Client: My target is the TubC N-terminal docking domain-containing protein from Sporolactobacillus putidus, or possibly one domain of it. The site is a run of strands and their adjoining loops, and my binder is a nanobody.

Target sequence: MENMNADEIIRSAEKEGCALSVENGYLKGSKQIPSRLMESLKANKQSIIEYLSRDSKARAAGFMVGVPGELYTLSVSRRADIFIEQINGVWTAYRSTYITGRPVNAYSKTIATGETLDYVLMKAKGYLQYIDRFRQRKRK

Starting nanobody: QVQLVESGGGLVQAGGSLRLSCAASGFISSDALWYWYRQAPGKEREWVAAIDAGTGITEYADSVKGRFTISRDNAKNTVYLQMNSLKPEDTAVYYCYVRDNGDYWGQGTQVTVSA

Consultant: Every structure and binding outcome here comes from computation, and none is measured. Numbering runs sequentially along each chain, without an antibody scheme. Replacements are always in the nanobody, and each variant is compared with the parent sequence, meaning the best design so far.

Client: True or false: changing glutamate 59 to leucine in CDR2 and glycine 102 to phenylalanine in CDR3 makes binding less tight.

Consultant: True, it is predicted to bind less tightly. Neither this variant nor the starting nanobody can be placed reliably on the target, so contacts cannot explain why.

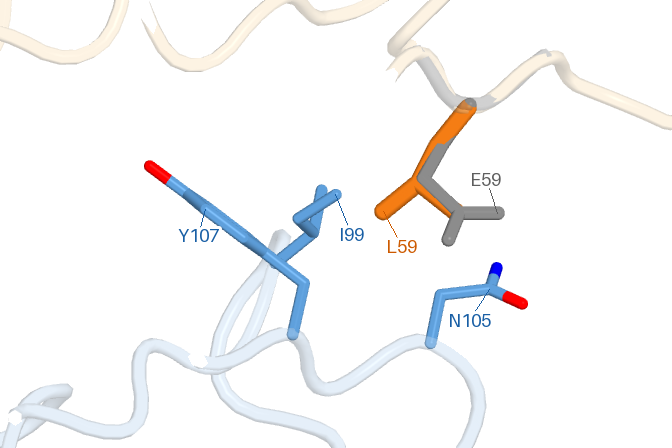
Glutamate 59 to leucine, with the old binder laid onto the new pose, the old side chain gray, the new one orange, and target Ile99, Asn105 and Tyr107 blue. Here and below, any dashes link polar atoms that lie close in one sampled model; the text counts only contacts that most of the models share.

Client: Is arginine 99 to leucine, in CDR3, an improvement over the parent sequence?

Consultant: No, it's a predicted step backward. It removes a positive charge, but the binding position remains too uncertain to interpret.

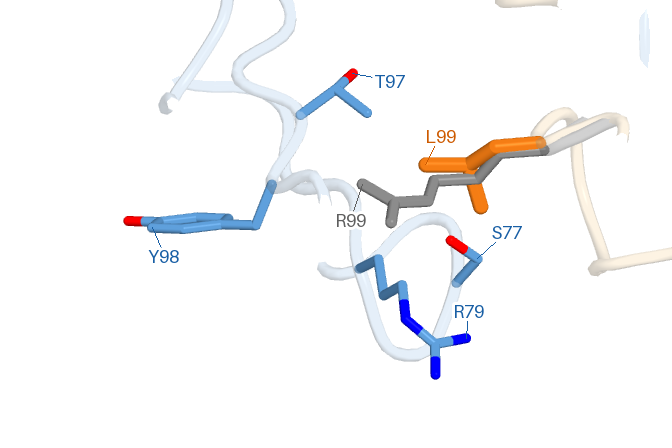
Arginine 99 to leucine, with the old binder overlaid on the new pose, beside target Ser77, Arg79, Thr97 and Tyr98.

Client: Summarise the binding consequence of arginine 99 to tryptophan with glycine 102 to methionine.

Consultant: Reduced binding is expected. These bulky hydrophobic groups in CDR3 still give no dependable picture of the complex.

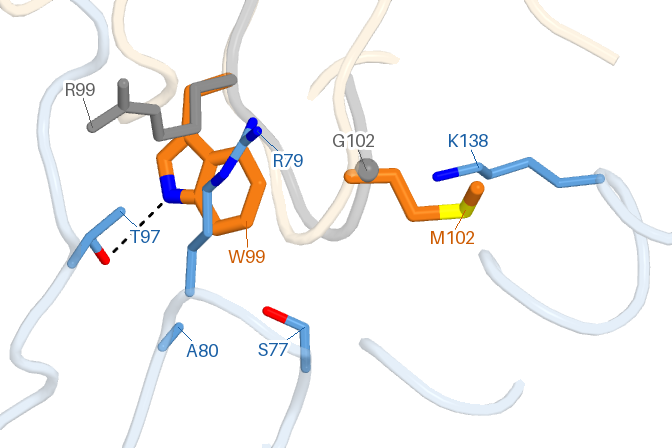
Arginine 99 to tryptophan and glycine 102 to methionine, with the old binder overlaid, near target Ser77, Arg79, Ala80, Thr97 and Lys138.

Client: Does glycine 102 to aspartate represent an improvement?

Consultant: No, a predicted regression. A flexible residue becomes a charged one, but with placement unresolved, the cause is unknown.

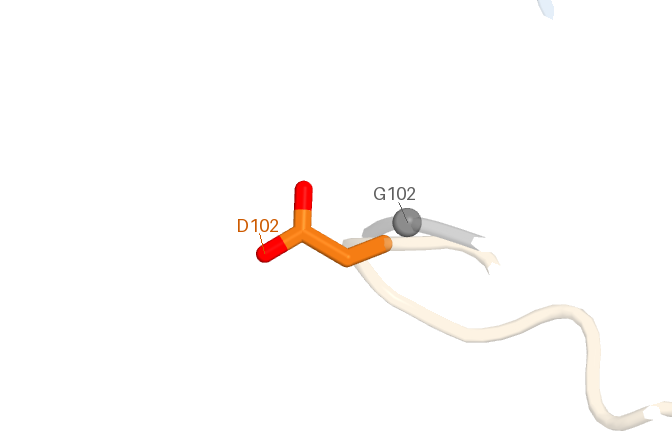
Glycine 102 to aspartate, with the old binder overlaid and no target residue close enough to draw.

Client: Quick sanity check on aspartate 52 to glutamate, in CDR2: gain, loss, or wash?

Consultant: A large predicted gain. The nanobody now takes a well-defined position, with its Glu52 forming a salt bridge to Arg78 in a target loop. The charge is unchanged, so the extra methylene probably supplies the necessary reach. This becomes the parent sequence.

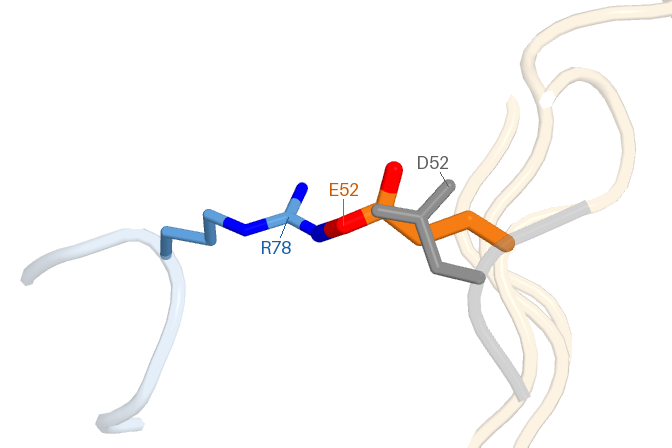
Aspartate 52 to glutamate, beside target Arg78.

Client: True or false: the variant with tyrosine 35 to leucine in CDR1 and aspartate 103 to leucine in CDR3 binds less tightly than the parent sequence.

Consultant: False; it is predicted to bind far more tightly, and both replacements carry forward. Binder Asp103 hydrogen-bonds to target Thr73, whereas Leu103 lies against Met64, Thr73, Leu74 and Ser75 on the target's strands. Position 35 contacts target Tyr98 either way. Binder Leu33 also gains contact with Tyr98, and binder Tyr37 now touches and hydrogen-bonds to target Ser96. Covering the strand patch without burying a charge plausibly helps, though neither replacement is isolated.

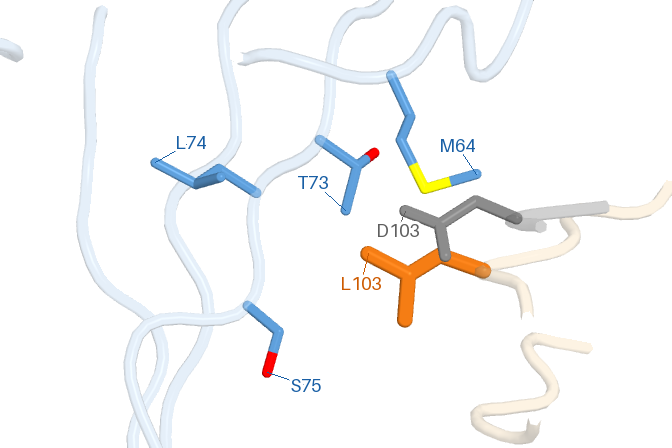
Aspartate 103 to leucine, with target Met64, Thr73, Leu74 and Ser75.

Client: Is leucine 103 to proline an improvement over the parent sequence?

Consultant: No, it's a big step backward in predicted binding. Leucine's fit on the target's Met64 patch gives way to an uncertain placement of the whole nanobody. Proline has less reach and restricts the backbone, which may distort CDR3.

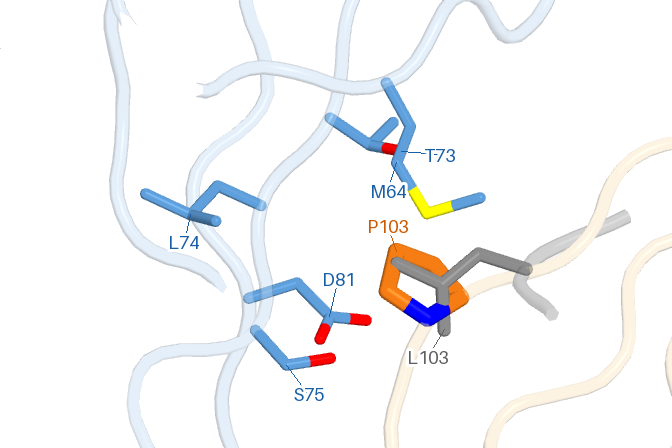
Leucine 103 to proline, with target Met64, Thr73, Leu74, Ser75 and Asp81.

Client: Summarise the consequence of leucine 33 to glutamine, in CDR1, with arginine 99 to lysine.

Consultant: Enhanced binding is predicted, making this the parent sequence. Binder Leu33 simply rests against target Tyr98; Gln33 hydrogen-bonds to that tyrosine and to the backbone of target Arg78, which it also lies against. Binder Lys99 keeps arginine's salt bridge to target Asp81 and its hydrogen bonds to Ser75 and the Ser77 and Arg78 backbones, but gives up the Tyr98 contacts and the packing against Arg78.

The binder's backbone also gains hydrogen bonds, from Asp31 to target Arg78 and from Tyr60 and Asp62 to target Asn105. Glutamine may suit this polar area by taking over where arginine withdraws, but the credit belongs to the pair.

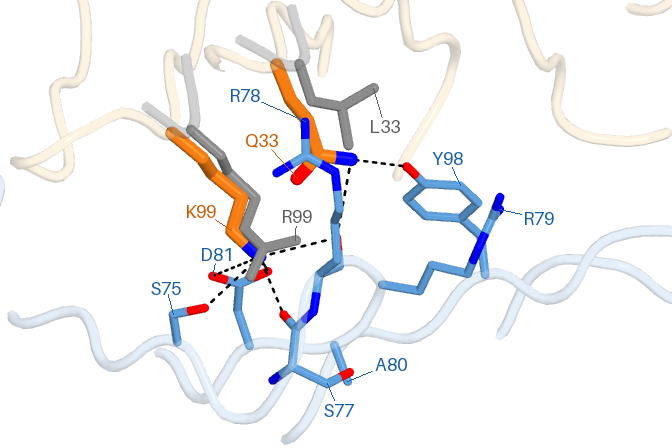
Arginine 99 to lysine and leucine 33 to glutamine, with target Ser75, Ser77, Arg78, Asp81 and Tyr98.

Client: Does leucine 35 to tyrosine with lysine 99 to leucine represent an improvement?

Consultant: No, a severe predicted regression, with no reliable binding position. Binder Leu35 only grazes target Tyr98 in the parent sequence, while leucine at 99 cannot supply lysine's hydrogen bonds or its salt bridge to target Asp81. That loss is the likelier cause, although the replacements come together.

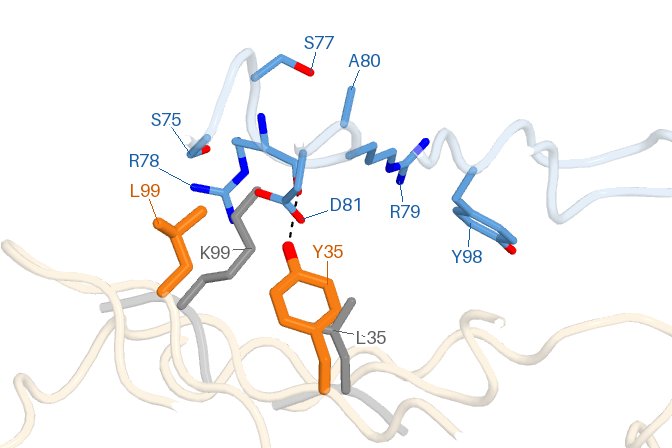
Lysine 99 to leucine and leucine 35 to tyrosine, with target Ser75, Ser77, Arg78, Asp81 and Tyr98.

Client: Quick check on leucine 103 to methionine: gain, loss, or wash?

Consultant: A large computed loss. Methionine touches the same target residues as leucine, but the nanobody shifts. Its framework Glu44 and Arg45 pick up contacts, while its Gln33 loses those with target Arg78 and Tyr98. Hydrophobicity alone seems insufficient; shape at 103 may influence how the whole binder sits.

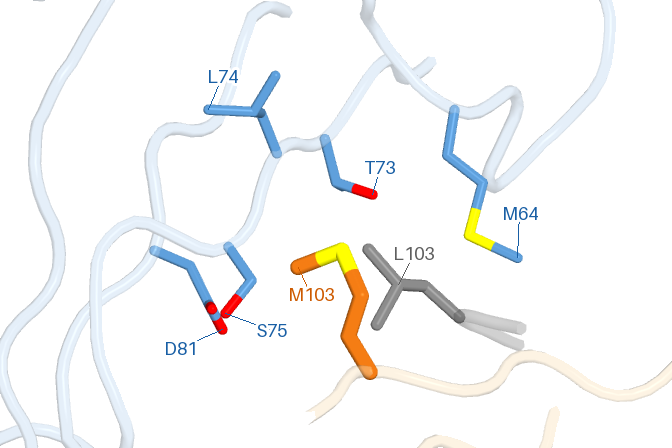
Leucine 103 to methionine, with target Met64, Thr73, Leu74, Ser75 and Asp81.

Client: True or false: aspartate 31 to asparagine in CDR1, with tyrosine 97 to leucine in CDR3, makes binding less tight.

Consultant: True, modelled binding is far weaker. Binder Tyr97 sits against target Thr73, Asp81 and Phe83 and hydrogen-bonds to Asp81, whereas Leu97 makes no consistent contact. Binder Asn31 lacks aspartate's backbone hydrogen bond to target Arg78. Binder Gln33 also loses its bond to Arg78, and Leu103 leaves target Met64. Losing tyrosine's ring and hydroxyl probably matters, but either replacement could contribute.

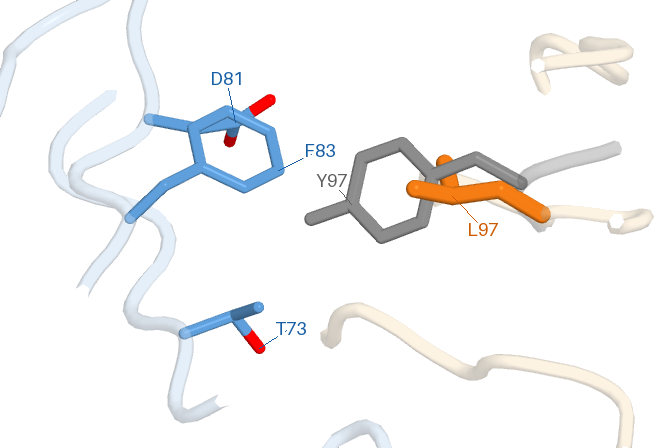
Tyrosine 97 to leucine, with target Thr73, Asp81 and Phe83.

Client: Is tyrosine 97 to lysine with glycine 102 to serine an improvement over the parent sequence?

Consultant: No, it's a major predicted step backward, and the placement becomes uncertain. Binder Gly102 only brushes target Met64, so I suspect the loss of Tyr97. Lysine could in principle pair with target Asp81, but offers no flat ring to set against Phe83.

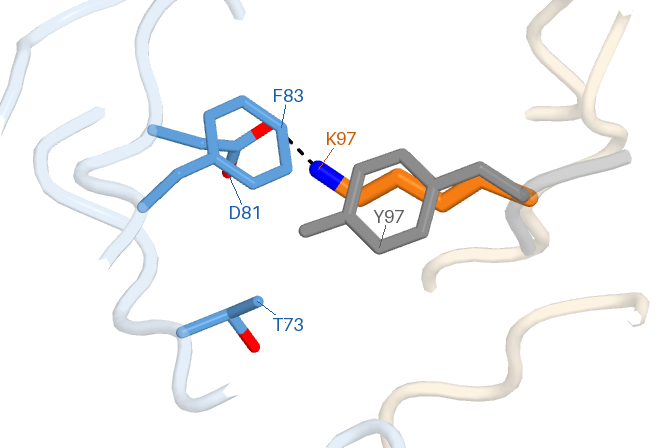
Tyrosine 97 to lysine, with target Thr73, Asp81 and Phe83.

Client: Summarise the consequence of alanine 50 to glutamate, in CDR2, with leucine 103 to phenylalanine.

Consultant: Predicted binding is essentially unaltered, so the parent sequence stays. Binder Ala50 hardly reaches target Tyr98, while Glu50 presses against it and forms a hydrogen bond. Binder Phe103 keeps target Met64, Thr73 and Ser75 but misses Leu74. Elsewhere, binder Trp47 gains contact with target Val104, and the backbone bonds to target Asn105 disappear. Gains and losses may cancel.

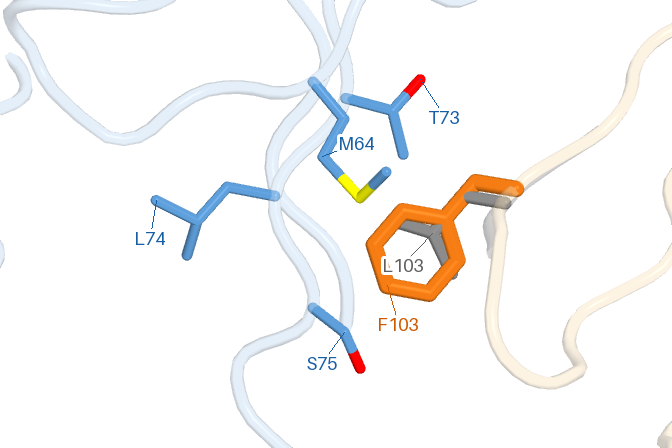
Leucine 103 to phenylalanine, with target Met64, Thr73, Leu74 and Ser75.

Client: Does leucine 35 to isoleucine with leucine 103 to tyrosine represent an improvement?

Consultant: No, a large computed regression. Binder Tyr103 keeps leucine's contacts and adds a hydrogen bond to the target's Ser75 backbone, but Ile35 loses the faint contact with target Tyr98. Binder Arg45 stops packing against target Tyr94, and the bonds to target Asn105 vanish. A new local bond apparently cannot offset losses elsewhere, though which replacement causes them is unclear.

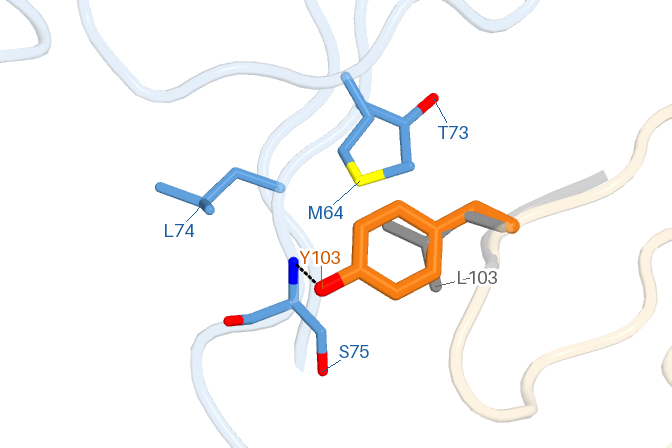
Leucine 103 to tyrosine, with target Met64, Thr73, Leu74 and Ser75.

Client: Quick sanity check on glutamine 33 to serine with glycine 102 to threonine: gain, loss, or wash?

Consultant: A large predicted loss. The shorter Ser33 trades target Arg78 and Tyr98 for packing and a backbone hydrogen bond at target Pro103. Position 102 stays marginal, skimming target Ser75 instead of Met64. The nanobody shifts: its Asp31 swaps a backbone bond for a salt bridge with Arg78, while its Tyr37 loses contact with target Phe83 and its bond to Ser96. Serine may be too short for glutamine's bridging role, but threonine could also contribute.

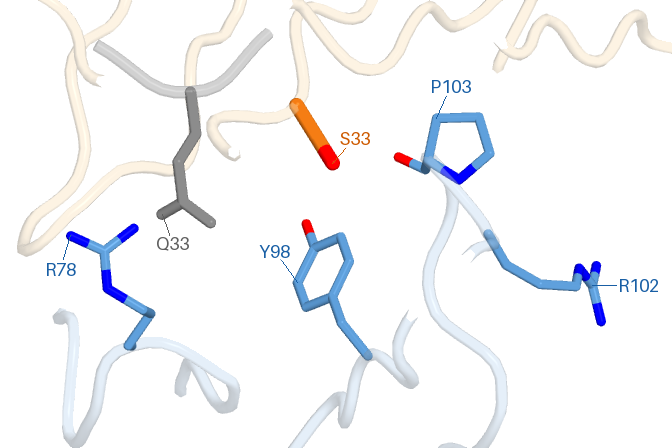
Glutamine 33 to serine, with target Arg78, Tyr98, Arg102 and Pro103.

Client: Which design comes out best overall?

Consultant: The one combining leucine 33 to glutamine, tyrosine 35 to leucine, aspartate 52 to glutamate, arginine 99 to lysine and aspartate 103 to leucine. It is predicted to bind far better than the start, with a confidently modelled interface.

Final sequence: QVQLVESGGGLVQAGGSLRLSCAASGFISSDAQWLWYRQAPGKEREWVAAIEAGTGITEYADSVKGRFTISRDNAKNTVYLQMNSLKPEDTAVYYCYVKDNGLYWGQGTQVTVSA

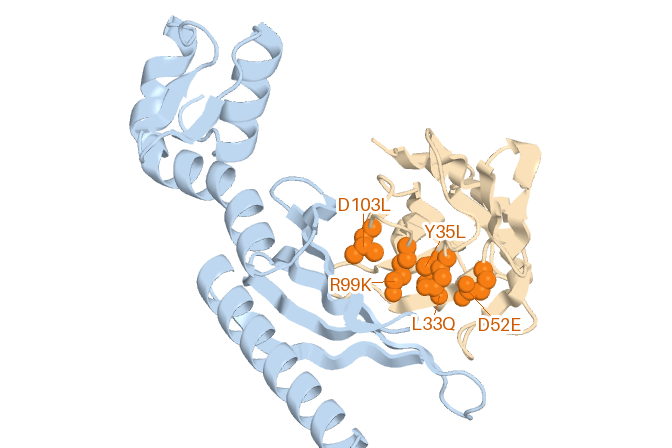
The whole final complex, with the target pale blue, the binder pale orange and side chains that differ from the start as orange spheres.

Client: What does this target want from a binder?

Consultant: Around target Arg78 and Asp81, the predictions favor polar side chains with enough reach: glutamate at binder position 52, glutamine at 33 and a positive charge at 99. On the strands, they favor tyrosine at 97 against target Asp81 and Phe83, and leucine at 103 on the Met64 patch. Single replacements support Glu52 and Leu103 most directly; the other preferences rest mainly on pairs.

The binder's framework also carries the modelled interface. Its Tyr37, Trp47 and Trp105 supply aromatic packing, its Arg45 pairs with target Glu85, and its backbone bonds to target Asn105.

The predictions argue against removing the charge at 99 or the ring at 97, shortening 33 or 52, and putting proline or methionine at 103. Tyrosine there is doubtful, while phenylalanine appears tolerated in the pairing tried. They also favor keeping Gly102, since every variant replacing it fares worse, though usually alongside another replacement.